Nanobody edits against a DUF937 domain-containing protein

Target, a DUF937 domain-containing protein from Hyphomicrobiales: MGILDGLLGNVLSALKGQGSSPEALGETLNKALANTQFGSLDGVLSQLQSSGLGTQVASWLGQGDNLPISADELRSALGNEQLQKLGTQLGIPMDQVGELLAKVLPPTVDKLSPDGMLKPPIGPTPG
Starting nanobody, 112 residues: EVQLVESGGGLVQAGGSLRLSCVASGITLENGAHAWYRQPPGNERDWVATIYRTRLFYADSVKGRFTVSRDNAKNTLYLQMNSLEPEDTATYYCWDKAFRIWGQGTLVTVSS

Residues are numbered sequentially along each chain as shown. All structures and binding effects here are computed; nothing has been measured.

The site on the target is mostly helical. It offers greasy residues (L45, A58, L61), acids (D42, D110) and polar groups (Q49, Q63, S113). In the starting model, the binder's R53 forms a salt bridge with target D42, and its K97 forms one with target D110. Binder F57 sits against Q49, G54, V57, A58 and L61, while W95 covers G62 and Q63. This design is the first reference, and each step is compared with the reference of the moment.

Step 1 makes the edits R53K, R55K and L56G, all in CDR2. The set is predicted to be strongly damaging, and the reference stays. R53 pairs with D42, R55 reaches the backbone of D42 and rests on S46, and L56 hydrogen-bonds to Q49 through its own backbone. The variant has no reliable modelled pose, so its new contacts can't be read. Both lysines keep the positive charge, so the flexible glycine may matter more, but the edits are not separated here.

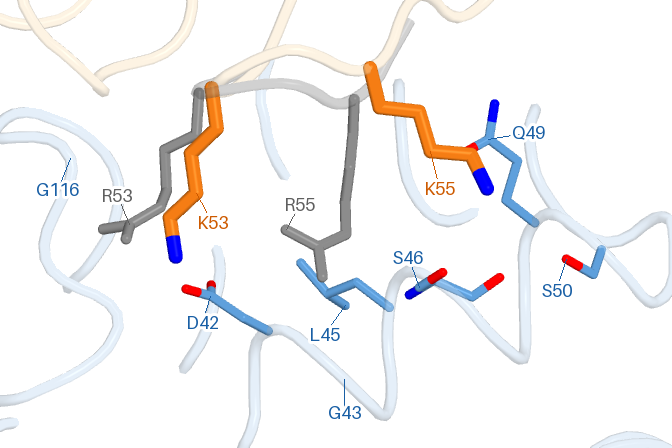
R53K and R55K near target D42, S46 and G116, with the variant laid onto the earlier pose; old side chains are gray, new ones orange and target residues blue. Only one of the repeated predictions is pictured each time, with dashes for its possible hydrogen bonds; the description keeps to bonds found in a majority of the models.

Step 2 combines Y52N and R55K in CDR2 with W95I in CDR3. It falls far behind in the prediction and is not kept. Y52 hydrogen-bonds to D42 and touches L61 and G116; W95 lies on G62 and Q63 and hydrogen-bonds to Q63. No trustworthy pose emerges for the variant. A likely reason is the loss of two aromatic side chains at once, though the blame can't be divided.

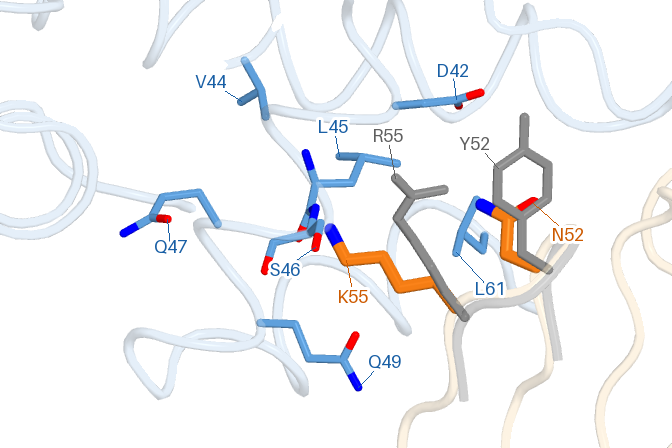
Y52N and R55K near target D42, L45, S46 and L61, with the variant laid onto the earlier pose.

Step 3 is a single edit, R55L. Predicted affinity increases, and L55 is carried forward in the new reference. The arginine touched S46 and hydrogen-bonded to the backbone of D42. The leucine gives up that bond and lies against L45 and S46 instead. The inference is that a greasy side chain suits L45 better than a charged one.

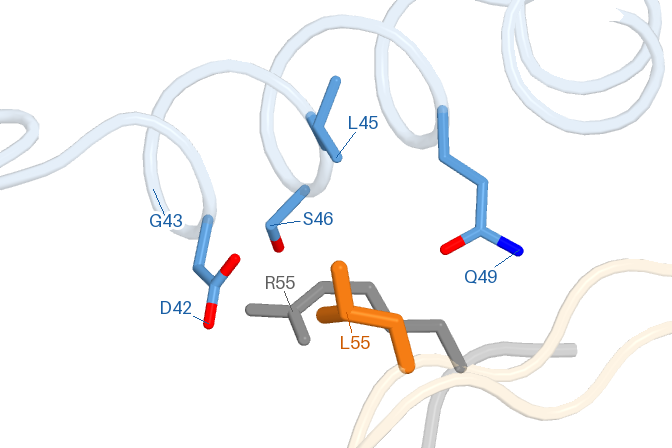
R55L beside target D42, L45, S46 and Q49.

Step 4 tries F99Y in CDR3. The edit is predicted to be tolerated, with no real change, and the reference stays. F99 makes only marginal contact with I122, and Y99 has no lasting contact with the target. With so little at stake in the interface, a neutral result is unsurprising.

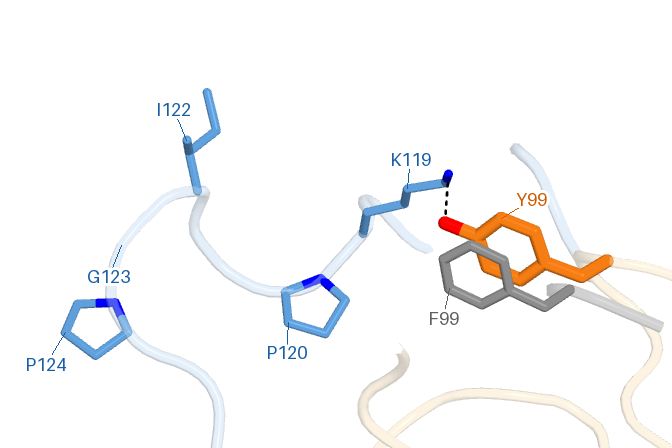
F99Y near target K119, P120 and I122.

Step 5 places a proline in CDR1 with G32P. The prediction shows about the same affinity, so the edit is not carried forward. Both the glycine and the proline only graze P114. The loop apparently accommodates the stiffer residue without gaining from it.

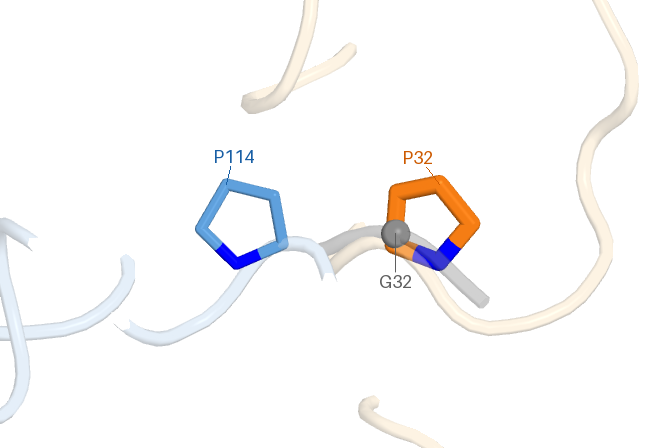
G32P beside target P114.

Step 6 returns to F99Y and adds R100K, also in CDR3. The pair comes out ahead in the prediction, and both edits enter the reference. The contacts don't readily explain this: R100 had a salt bridge with D110, while K100 and Y99 hold no steady contact. Elsewhere, R53 gains a hydrogen bond to the backbone of G116. Since F99Y alone was neutral, the gain points to R100K or to the two acting together.

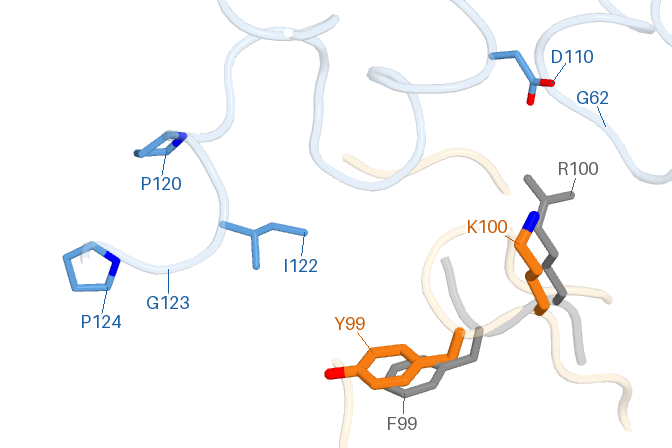
F99Y and R100K near target D110, P120 and I122.

Step 7 changes L55T, F57M and W95A together. The predicted effect is strongly negative, and the reference stands. L55 lies on L45 and S46, F57 fills the area around Q49, G54, V57, A58 and L61, and W95 covers G62 and Q63. The model offers no dependable placement for the replacements. Together they remove much greasy and aromatic surface, which probably hurts, but no single edit can be held responsible.

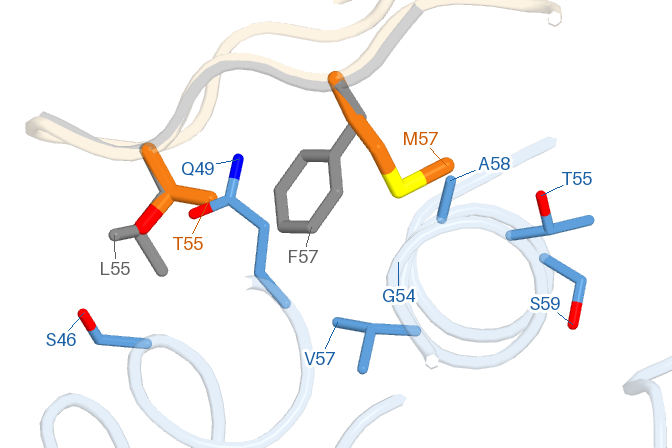
L55T and F57M near target S46, Q49, V57 and A58, with the variant laid onto the earlier pose.

Step 8 isolates position 55 with L55Y. It is expected to hurt badly, and L55 remains. The tyrosine still touches S46 but loses L45. Y52 also loses its contact with G116, and R53 its hydrogen bond to the G116 backbone. A larger, partly polar side chain seems to fit this spot less well than leucine.

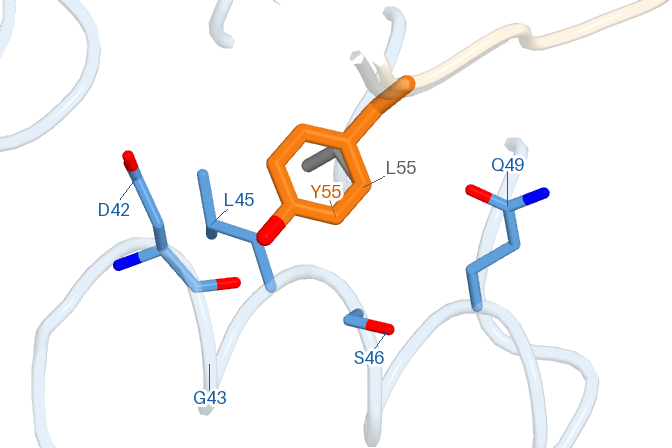
L55Y beside target D42, L45, S46 and Q49.

Step 9 brings together A33F, W95M and K97N. Predicted affinity decreases sharply, and none of the edits is kept. A33 sits lightly by L61 and S113, and W95 covers G62 and Q63. K97 forms a salt bridge with D110 and hydrogen-bonds to the backbone of W60 and G62. The variant's own contacts are too uncertain to describe. Asparagine carries no charge to pair with D110, a plausible part of the loss, but the other edits may share it.

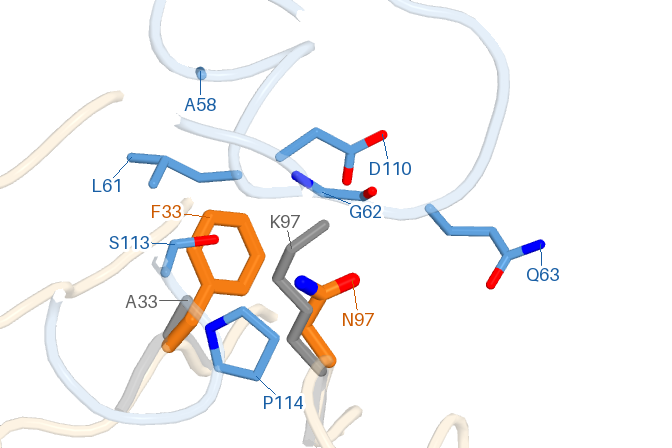
A33F and K97N near target L61, D110, S113 and P114, with the variant laid onto the earlier pose.

Step 10 makes N31Y in CDR1 with Y52W and T54S in CDR2. The set is predicted to be advantageous, and all these edits join the reference. N31 only brushed S113 and G116, whereas Y31 lies on D115 and K119. Y52 touched L61, S113, G116 and M117; W52 covers L45, L61, L112 and S113. Position 54 has no steady contact either way. A33 and S113 gain a backbone-to-backbone hydrogen bond, and the backbone of Y58 gains one to Q49. The larger aromatic surface probably helps, though the step doesn't apportion the gain.

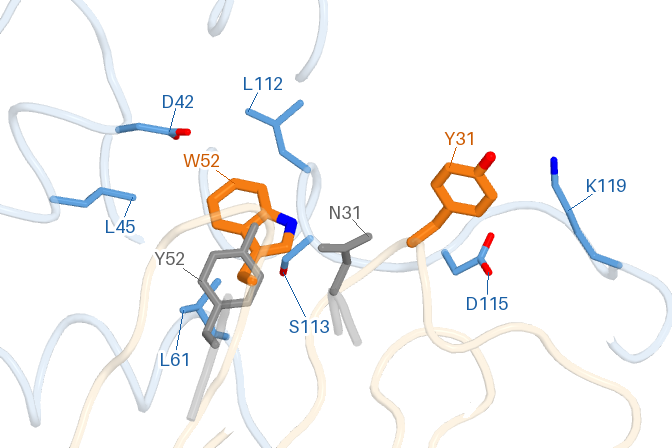
N31Y and Y52W near target L45, L61, L112, D115 and K119.

Step 11 tests the new tryptophan with W52F. It comes out behind in the prediction, so W52 stays. Of the tryptophan's contacts, phenylalanine keeps only L61. F57 picks up G54 and A58, but Y31 loses K119, and the hydrogen bonds from A33 to S113 and from Y58 to Q49 disappear. The smaller ring probably covers too little of the greasy patch.

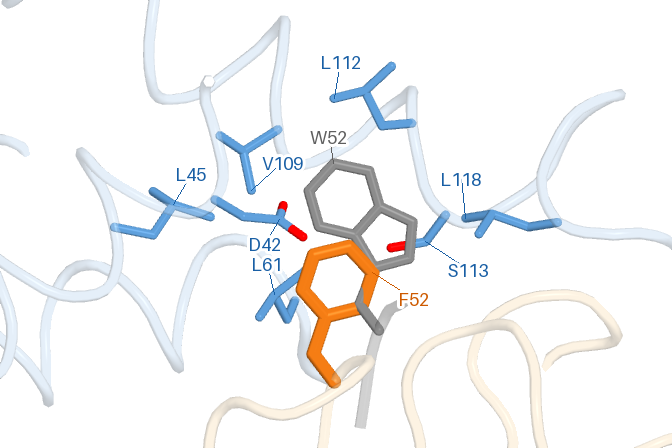
W52F near target L45, L61, L112 and S113.

Step 12 edits the charged CDR2 position with R53P. The change is predicted to be highly damaging, and R53 is retained. The arginine forms a salt bridge with D42. Proline has no charge to replace it, which is the likeliest reason, and the model finds no convincing pose for the variant.

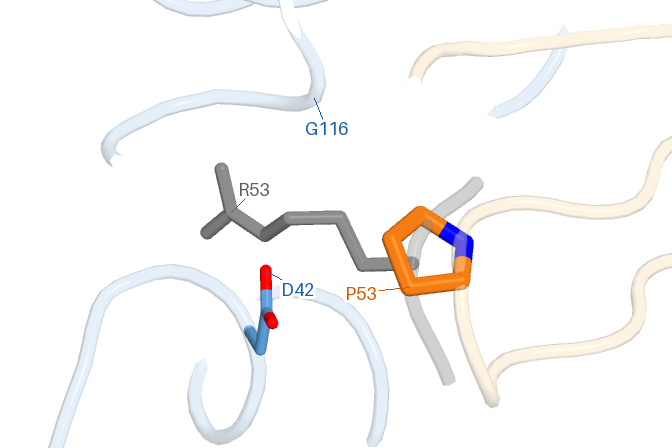
R53P beside target D42 and G116.

Step 13 pairs H34N in CDR1 with W52Y in CDR2. The pair lands far behind in the prediction and is dropped. Position 34 has no steady target contact before or after. Y52 keeps L45, L61 and S113 but loses L112. Y31 again loses K119, as do A33 and Y58 their hydrogen bonds to S113 and Q49. The smaller aromatic at 52 is a reasonable suspect, but H34N can't be cleared.

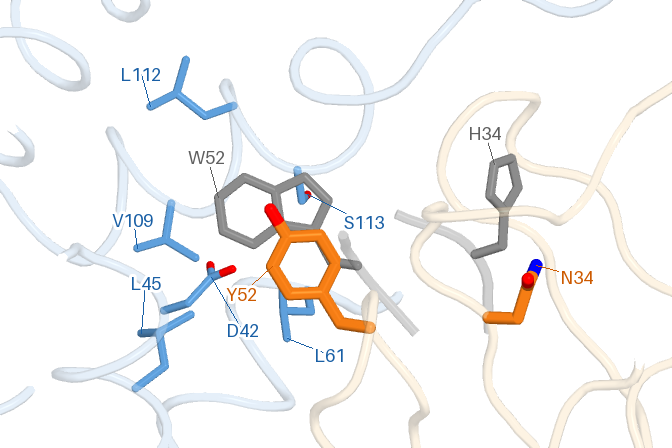
H34N and W52Y near target L45, L61, L112 and S113.

Step 14 returns to position 53 with R53K. Predicted affinity is about unchanged, so the reference keeps its arginine. Lysine preserves the salt bridge with D42 and also touches G116. Keeping the positive charge is probably what makes this swap acceptable.

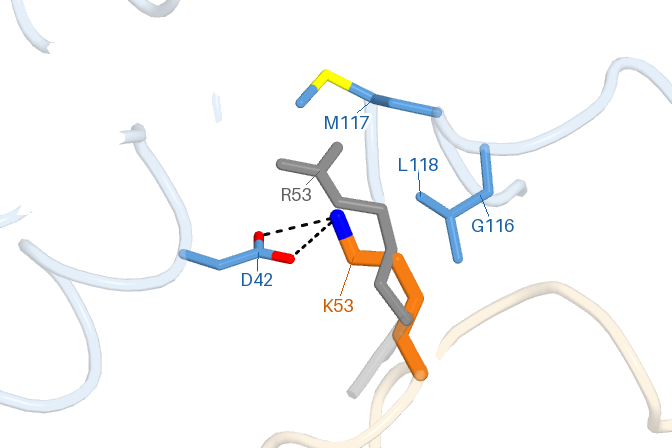
R53K near target D42, G116 and M117.

Step 15 combines Y31W, A33V and K97L. The prediction is heavily unfavorable, and the reference is unchanged. Y31 lies on D115 and K119, and A33 rests on L61 and shares a backbone hydrogen bond with S113. K97 pairs with D110 and hydrogen-bonds to S113 and to the backbone of W60 and D110. Where the new side chains settle is unclear. Leucine can't offer the charge that D110 meets in lysine, a likely contributor among several.

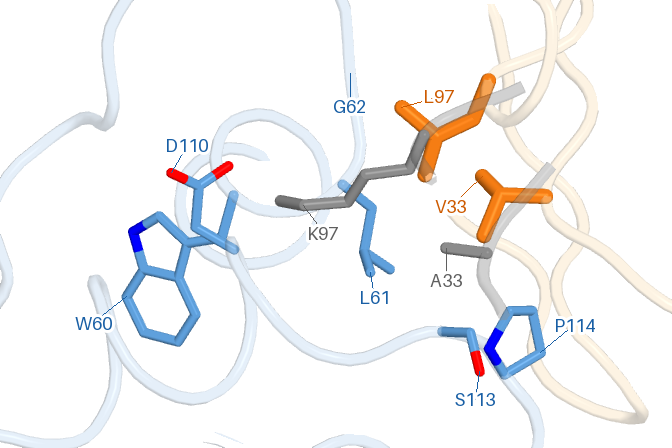
A33V and K97L near target W60, L61, D110 and S113.

Step 16 repeats L55Y, now with W52 and Y31 in place. Once more it is expected to hurt severely, and L55 stays. In this reference the leucine lies against D42 and L45; no confident position can be given for the tyrosine. The bulkier, more polar side chain again appears poorly suited to the place beside L45.

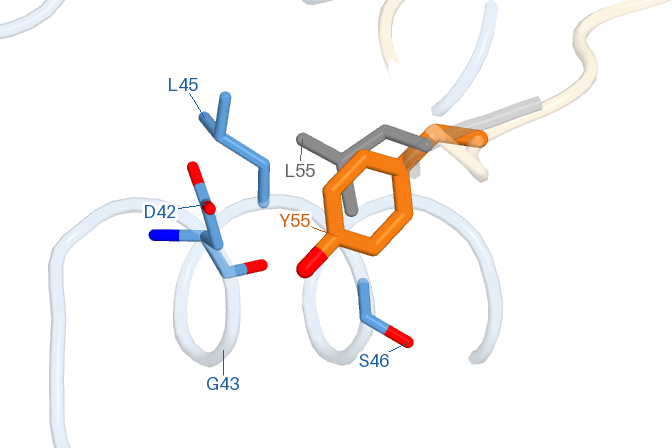
L55Y near target D42, L45 and S46.

Step 17 isolates position 97 with K97G. Predicted affinity drops steeply, and the lysine is kept. Glycine loses the salt bridge with D110 and the hydrogen bonds, leaving a faint touch on P114. The whole binding pose shifts: W52 gains a hydrogen bond to the backbone of S113 and F57 reaches G54 and A58, but Y31 loses K119, Y58 its bond to Q49, and A98 its contact with P114. Losing the charged side chain is the simplest explanation.

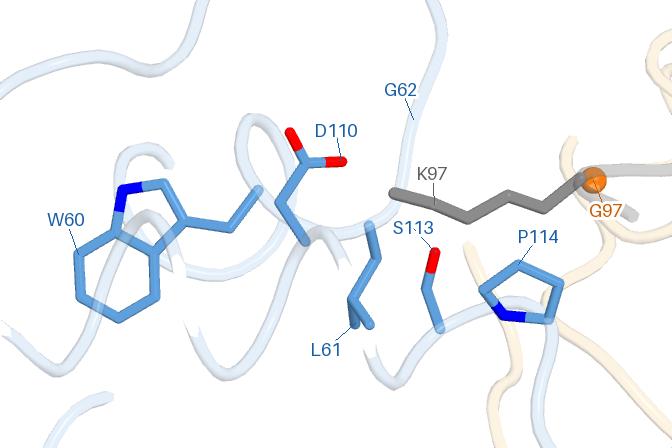
K97G near target W60, L61, D110, S113 and P114.

Step 18 joins A33R, L55H and W95H. The combination is predicted to be very damaging and is not carried forward. It replaces the small A33 beside L61, the greasy L55 beside L45, and the broad W95 over G62 and Q63. No pose is firm enough to show what the new residues do. More polar side chains in greasy surroundings may be the trouble, but the edits can't be told apart.

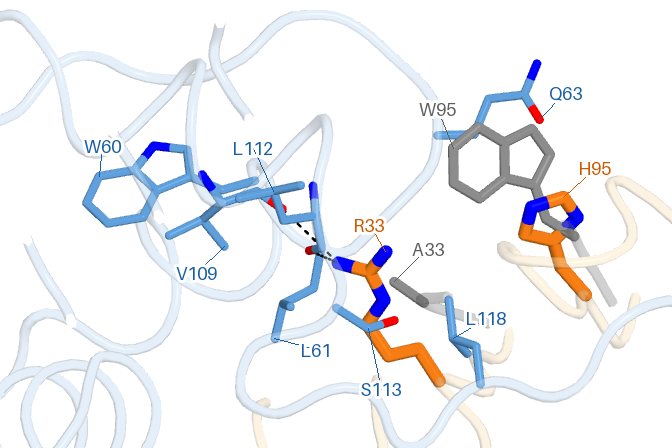
A33R and W95H near target L61, Q63, L112 and S113.

The reference after step 10 is therefore the overall best, predicted to be far ahead of the starting design. It carries N31Y, Y52W, T54S, R55L, F99Y and R100K, and its interface is modelled with moderate confidence.

Final design: EVQLVESGGGLVQAGGSLRLSCVASGITLEYGAHAWYRQPPGNERDWVATIWRSLLFYADSVKGRFTVSRDNAKNTLYLQMNSLEPEDTATYYCWDKAYKIWGQGTLVTVSS

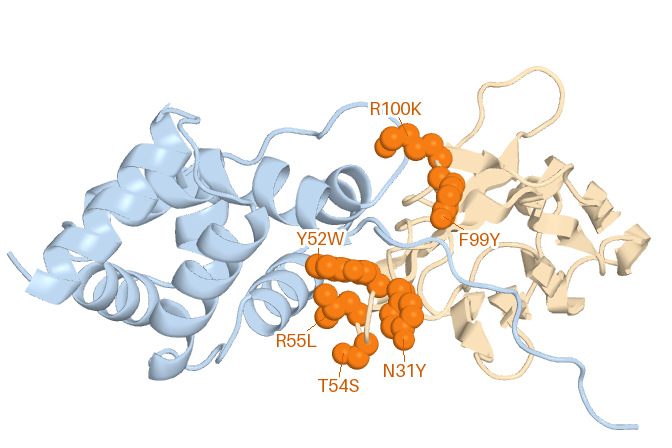
The whole final complex, with the target pale blue, the binder pale orange and the side chains that differ from the start shown as orange spheres.

The predictions favor a binder that matches both the greasy and the acidic parts of this target. Position 97 should keep its lysine, facing D110: glycine alone is strongly damaging, and the sets containing asparagine or leucine fail too. Position 53 needs a positive charge opposite D42; arginine and lysine serve about equally, while proline does not.

Position 55 favors leucine beside L45. Arginine is weaker, and tyrosine fails in both references where it is tried. Position 52 favors tryptophan across L45, L61 and L112, with phenylalanine behind it and tyrosine doubtful because it was tested with H34N. Tyrosine at 31 belongs to the same favorable set, but its own share is unknown.

The evidence is softer where edits came only in groups. Keeping W95 over G62 and Q63, F57 against the helices, and a small residue at 33 is the cautious choice, since every set that changes them fares badly. Positions 32 and 99 tolerate the single edits tried and offer little leverage. What to avoid, above all, is removing the charges that face D42 and D110, or putting a bulkier or more polar side chain in place of L55.